# Designing a minibinder for a DUF6547 family protein

Our target is a DUF6547 family protein from Verrucomicrobiota.

Target sequence: MSTPLQLYKKLLDGLVSIRTDVLGMWIRDRGWPELPENQKFNELLAQLTPEQREVVADIAAQARDGGIHDALVHLHDQICIDGLRLVQNGIELPVEPFDTQLYWDWTARCLGADWPDEQPQTTHLDGNSTRHEQMVDAVPKD

Starting binder: ERDLERLASRHDDDQLRVRRGKYREVIRETTAGDNTFLNVTLREDAQDELEAAEQVLDERARAR

Structure prediction before any mutation:
Amino acid sequence: MSTPLQLYKKLLDGLVSIRTDVLGMWIRDRGWPELPENQKFNELLAQLTPEQREVVADIAAQARDGGIHDALVHLHDQICIDGLRLVQNGIELPVEPFDTQLYWDWTARCLGADWPDEQPQTTHLDGNSTRHEQMVDAVPKD
Amino acid sequence: ERDLERLASRHDDDQLRVRRGKYREVIRETTAGDNTFLNVTLREDAQDELEAAEQVLDERARAR
Repeated sequence: MSTPLQLYKKLLDGLVSIRTDVLGMWIRDRGWPELPENQKFNELLAQLTPEQREVVADIAAQARDGGIHDALVHLHDQICIDGLRLVQNGIELPVEPFDTQLYWDWTARCLGADWPDEQPQTTHLDGNSTRHEQMVDAVPKD
Repeated sequence: ERDLERLASRHDDDQLRVRRGKYREVIRETTAGDNTFLNVTLREDAQDELEAAEQVLDERARAR
């Protein structure tokens, strides 16, 4: 059974995972599907070097990241001000469980930051002391 | 606006001071890092939140 905090982490890490997209592959390699409405895109790609295609693909990826971020800003405002709540399987997800905004947590995870409660050297600022137990793989399976 | 309303309605002065410290640290770390899109985005989010938190604290101090 997932805790509210585990559901929160899964939601945001799921949103990190959707950053991979097919559009970047089209721009770098394949092009758009061969349909009349896509001809203008493929005509432009034919004029670009591979280095220029890489730049265009990066722009598209940044626009996509910006879209996810801005959607999370809006959702966060609705949660904090307008009473919106996220519920999964009857379990309400926490609001700002790390005293940071929803979009901040997503952005930090995109950049590879660990969740604050999963860092090996827990600080006093987290309000949680150093881990009580030494967690190593203590049980051999032989 | 929405940042001020959110912070003022949800946090007391001690909570805002803790959050202010977090925002300053994020700004410091992202200023030392590269200037990729998401690193700049995180820094700007922290700058906006720091500014809002300081404004709420200042308004509360003047009301005392």

Nothing here has been measured: every structure and every effect on binding is a model's prediction.

## R10I + L42I

Against the baseline, our starting binder, R10I + L42I likely ties on binding. In helix 1, Ile10 gives up arginine's contact with the target's Cys80. In helix 3, Ile42 keeps leucine's contacts with the target's Trp104, Thr107 and Ala108, but misses Leu111. Together, these losses seem tolerable.

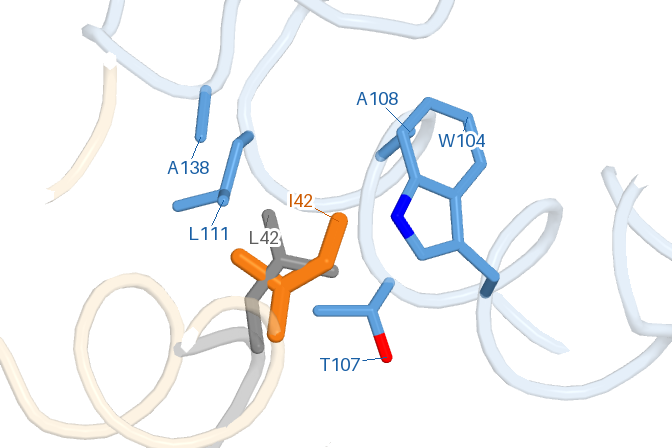
L42I beside the target's Trp104, Thr107, Ala108 and Leu111, with the old side chain gray, the new one orange and target residues blue. These views use one predicted model apiece and draw its polar contacts as dashes; the description keeps to bonds found in a majority of the models.

## Q15E

With Q15E, predicted affinity holds steady. The replacement adds a negative charge to helix 2, but neither side chain stays in touch with the target, which probably explains the indifference.

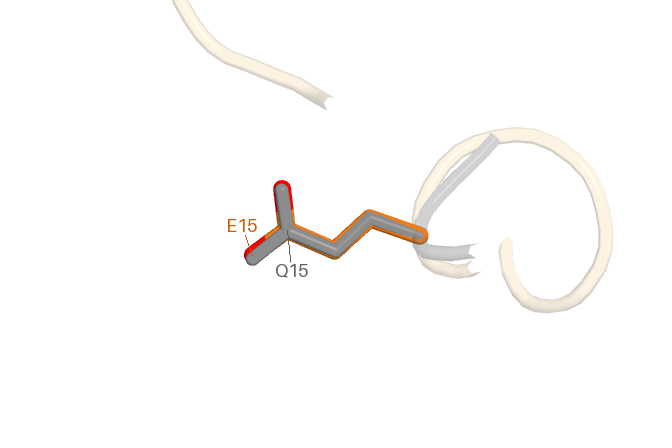
Q15E, with no target residue close enough to draw.

## R10L

R10L makes the modelled interaction neither stronger nor weaker. Leu10 lets go of the target's Cys80, while the binder's Arg19 trades a backbone hydrogen bond to the target's Asp99 for a salt bridge. Arg10 looks dispensable here.

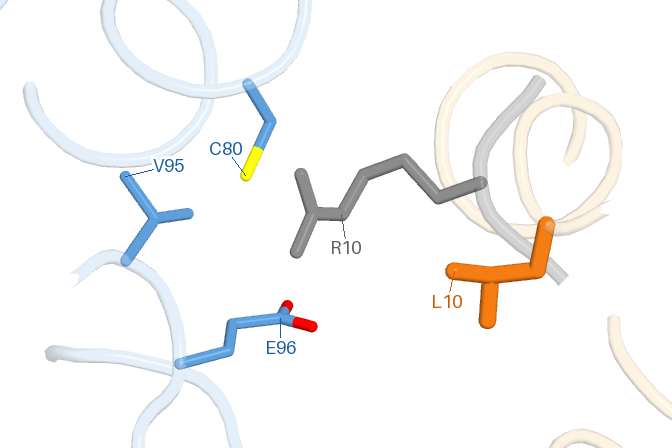
R10L near the target's Cys80, Val95 and Glu96.

## E5D + L38R

Next comes E5D + L38R, and the predicted hold is far looser. Originally, Glu5 in helix 1 touches the target's Ile81, and Leu38 in helix 3 nestles among its Asp65, Thr107, Cys110 and Leu111. This candidate cannot be placed reliably. A long, charged arginine may suit that largely nonpolar site poorly, but we cannot separate its effect from shortening Glu5.

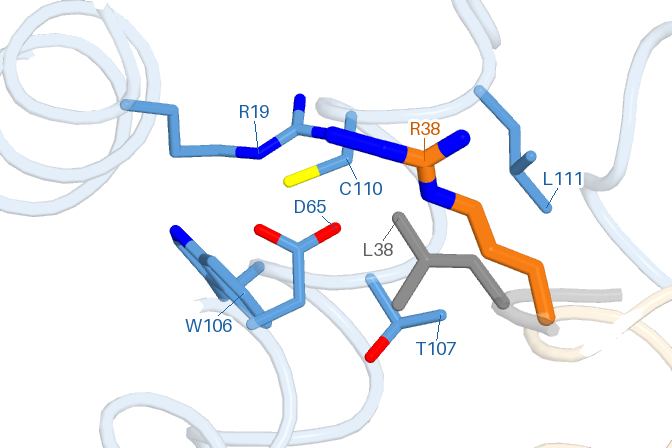
L38R with the target's Arg19, Asp65, Trp106, Thr107, Cys110 and Leu111.

## R6L + L42K

R6L + L42K likely matches the baseline on binding. Arg6 in helix 1 forms a salt bridge with the target's Asp77 and touches His76, Cys80 and Ile81; Leu6 keeps only Cys80. Lys42 keeps only the target's Leu111. However, the binder repositions, and its Arg2 and His11 find polar partners in the target's Glu96 and Asp99, respectively, perhaps compensating.

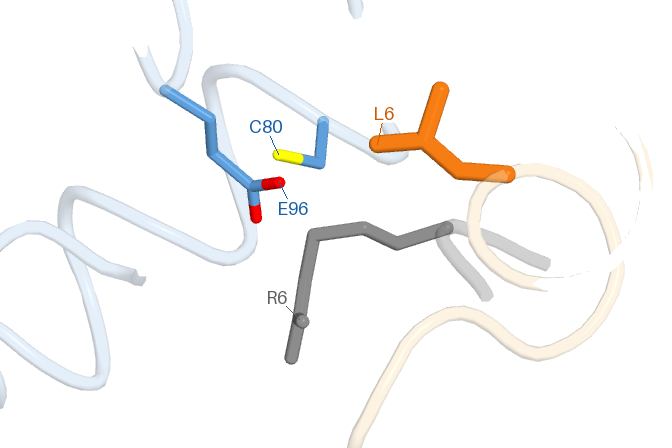
R6L near the target's Cys80 and Glu96.

## L42E

L42E leaves computed affinity about level. Glutamate still lies against the target's Trp104 and Thr107, though it loses Ala108 and Leu111. Apparently this position can accept a charge.

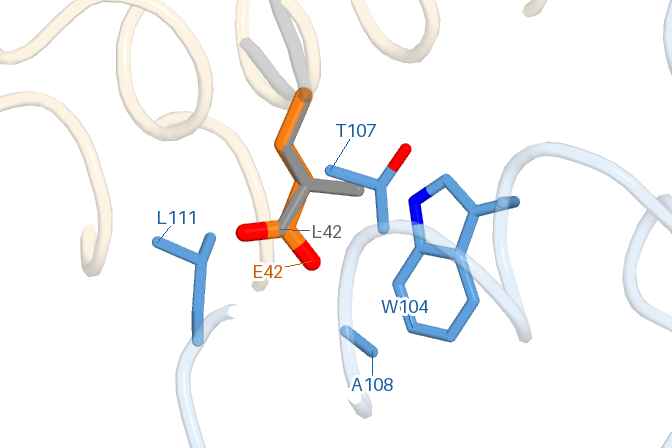
L42E with the target's Trp104, Thr107, Ala108 and Leu111.

## L42H

Relative to the baseline, L42H makes the predicted interaction stronger. Histidine retains the target's Trp104, Thr107 and Leu111, and drops Ala108. Its flat ring may fit beside tryptophan better than the other side chains tried, although the contacts alone do not explain the gain. This candidate becomes our baseline.

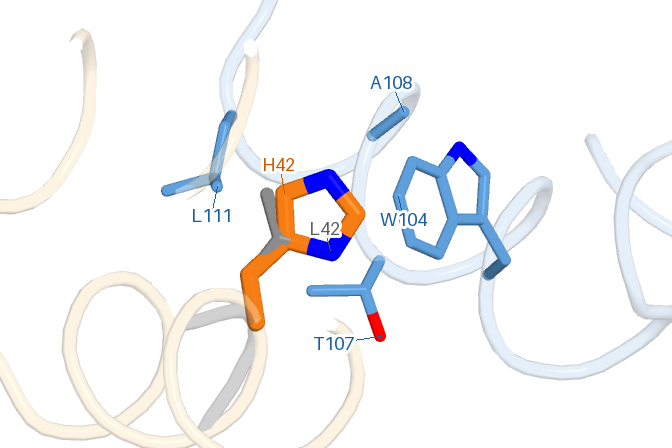
L42H with the target's Trp104, Thr107, Ala108 and Leu111.

## L38H

Now take L38H: the modelled grip loosens. In this baseline, Leu38 touches the target's Asp65, Trp106, Thr107, Cys110 and Leu111. Histidine loses Thr107, reaches the target's Arg19 and hydrogen-bonds to Asp65. As with arginine here, we can suspect that polarity suits this site less well than leucine's compact hydrocarbon.

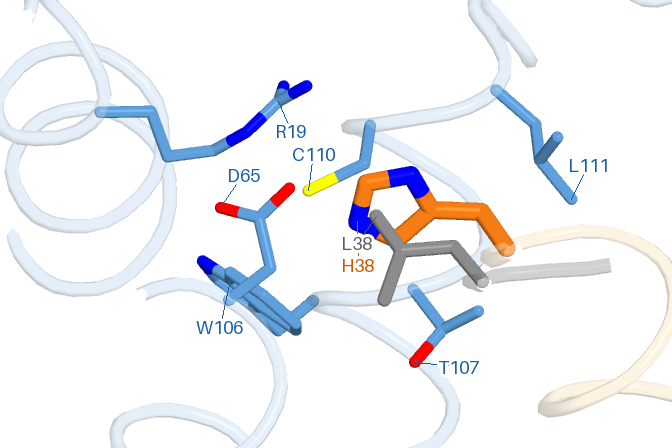
L38H among the target's Arg19, Asp65, Trp106, Thr107, Cys110 and Leu111.

## D45L

Against the baseline, D45L likely loses on binding. Asp45, in helix 3, hydrogen-bonds to the target's His69 and rests against Tyr103. Leucine keeps the tyrosine contact, but its side chain cannot hydrogen-bond. The bond from the binder's Tyr23 to the target's Gln101 also disappears, so the cost may extend to neighbouring polar contacts.

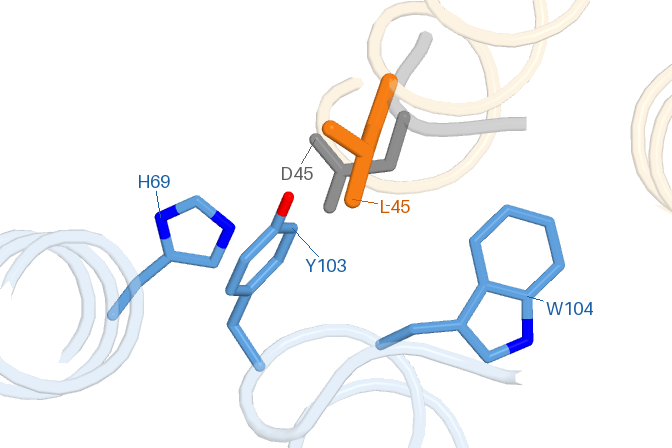
D45L with the target's His69, Tyr103 and Trp104.

## R19K + E25I

With R19K + E25I, both in helix 2, predicted affinity falls sharply. The binder's Arg19 forms salt bridges with the target's Glu96 and Asp99 and bonds to the Asp99 backbone, whereas Glu25 only grazes the target's Gly127. The candidate has no dependable placement. Lysine keeps the charge but lacks arginine's broad, forked tip, a plausible cause that this pair cannot isolate.

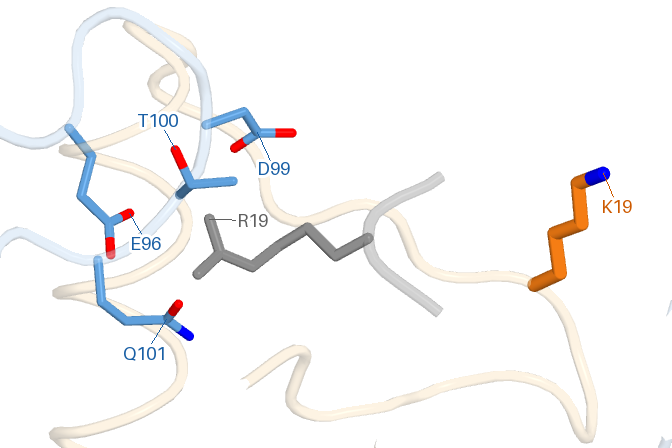
R19K laid onto the baseline's pose, near the target's Glu96, Asp99, Thr100 and Gln101.

## H11K

H11K makes the computed interaction weaker. His11, in a binder loop, just brushes the target's Glu96 and Asp99; lysine forms salt bridges with both, and the binder moves. Those attractive contacts do not explain the loss.

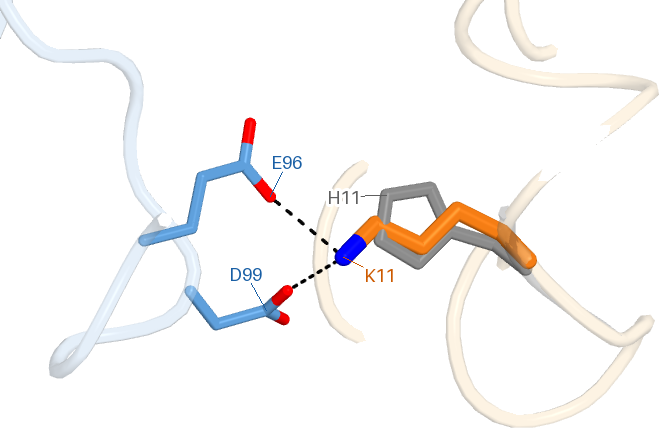
H11K with the target's Glu96 and Asp99.

## K22L

The replacement is K22L, and the expected hold is looser. Lys22, in helix 2, hydrogen-bonds to the backbone of the target's Phe98. Leucine has no donor in its side chain and merely skims the target's Thr100. The binder's Arg6 also changes partners, and its Arg19 loses the target's Glu96. Lysine may help secure the binder along this acidic loop.

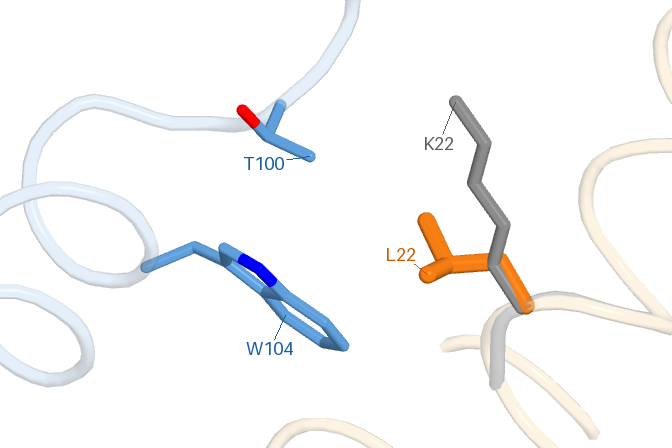
K22L near the target's Thr100 and Trp104.

## D3N

D3N likely beats the baseline on binding. Asp3, in the binder's opening loop, sits near the target's Asp77, negative against negative. Asparagine has a similar shape without the charge, so it probably relieves repulsion. The binder resettles, with Asn3 lightly touching the target's Tyr103 and Arg6 hydrogen-bonding to that tyrosine. We carry D3N forward with L42H.

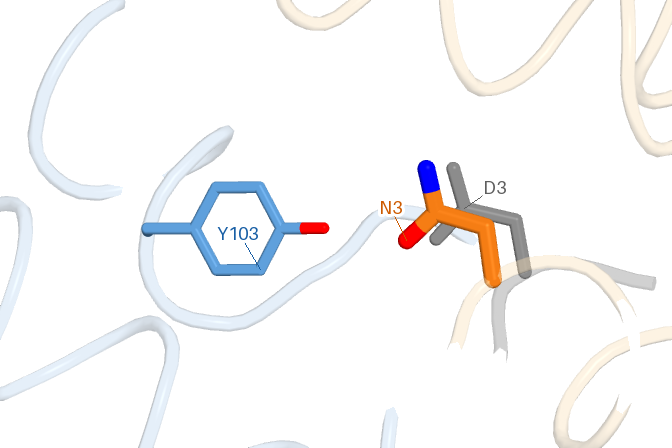
D3N near the target's Tyr103.

## E5F + R10V

Under E5F + R10V, modelled affinity drops steeply. Phe5 touches the target's Ile81, as glutamate does. Val10 loses arginine's contact with the target's Cys80 and the salt bridge it makes to Glu96 in this baseline, and the binder shifts. Earlier candidates tolerate losing Arg10, which casts suspicion on Phe5, but the baseline has changed and neither replacement is tested alone.

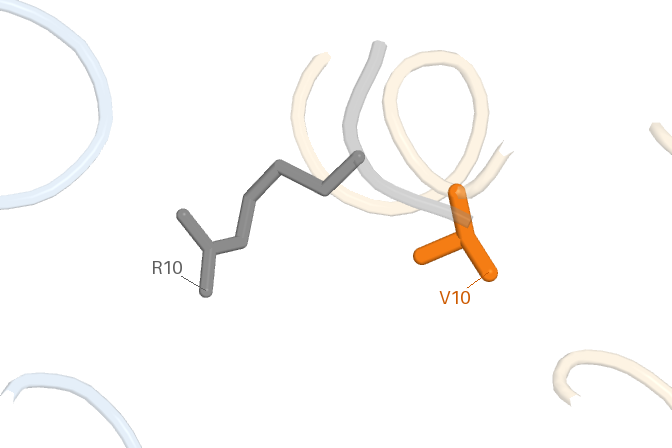
R10V, with no target residue close enough to draw.

## L7Q + R60H

L7Q + R60H strengthens the predicted interaction. Leu7, in helix 1, has no lasting target contact; glutamine hydrogen-bonds to the target's Asp77 and lies against Cys80 and Ile81. As the binder adjusts, its Asn3 also bonds to Asp77, while its Arg2 loses a salt bridge to the target's Asp82. Position 60, in helix 3, makes no stable contact either way. Gln7 is the more plausible contributor, though it is not isolated. Both replacements join the baseline.

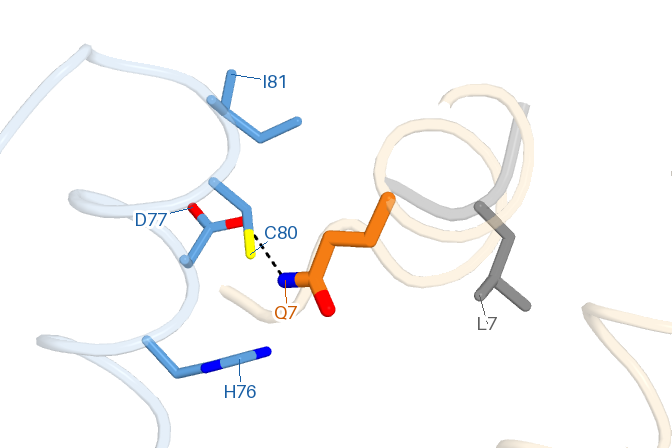
L7Q with the target's His76, Asp77, Cys80 and Ile81.

## V26A

With V26A, the predicted grip slackens. Both side chains, in helix 2, touch the target's Trp104, but the smaller alanine presumably covers less of the ring. The binder also moves, and its Asn3 and Gln7 lose their hydrogen bonds to the target's Asp77. We keep valine.

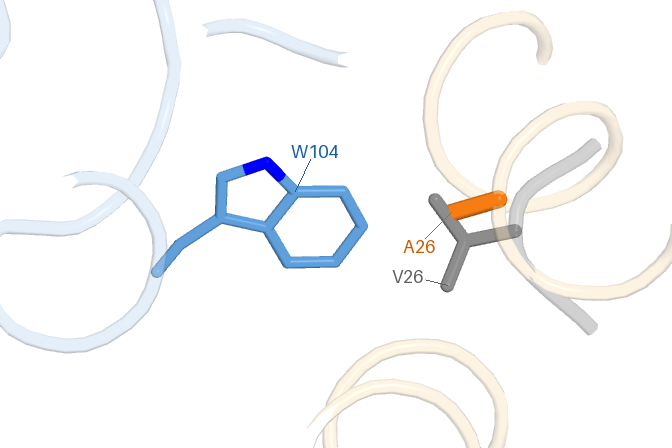
V26A against the target's Trp104.

## The resulting design

The best design carries D3N + L7Q + L42H + R60H. It is predicted to bind far better than the start, with a confidently modelled interface.

Final binder: ERNLERQASRHDDDQLRVRRGKYREVIRETTAGDNTFLNVTHREDAQDELEAAEQVLDEHARAR

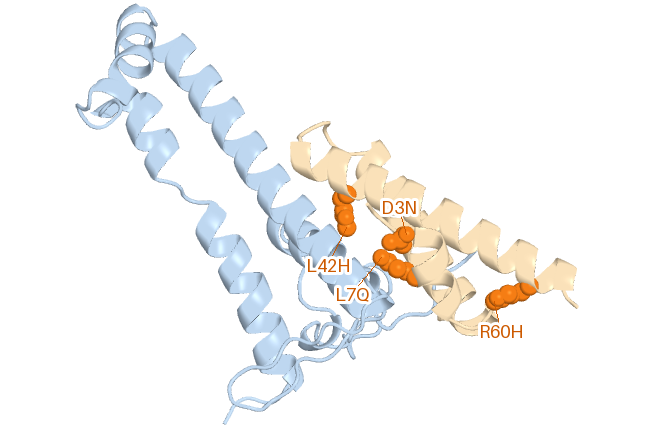
The whole final complex, target pale blue and binder pale orange, with side chains that differ from the start as orange spheres.

## What this target wants

The predictions favor close packing around the target's Trp104 to Leu111: leucine at binder position 38, histidine at 42, and valine over alanine at 26. The binder's Tyr23 also meets Trp104, and its Phe37 lies against the target's Gln62, Asp65 and Gly66, though neither is varied.

Around this packing, they favor matched polar groups. Neutral amides at binder positions 3 and 7 face the target's Asp77. The binder's Asp45 bonds to the target's His69, and its Arg19 and Lys22 hold the loop from Glu96 to Asp99, with the case for Arg19 resting on a paired replacement.

They argue against a negative charge at binder position 3, polar side chains at 38, and leucine at 22 or 45. Glu5 deserves caution, since both candidates that replace it, each alongside another change, fare far worse. And as His38 and Lys11 show, an extra hydrogen bond or salt bridge does not guarantee tighter predicted binding.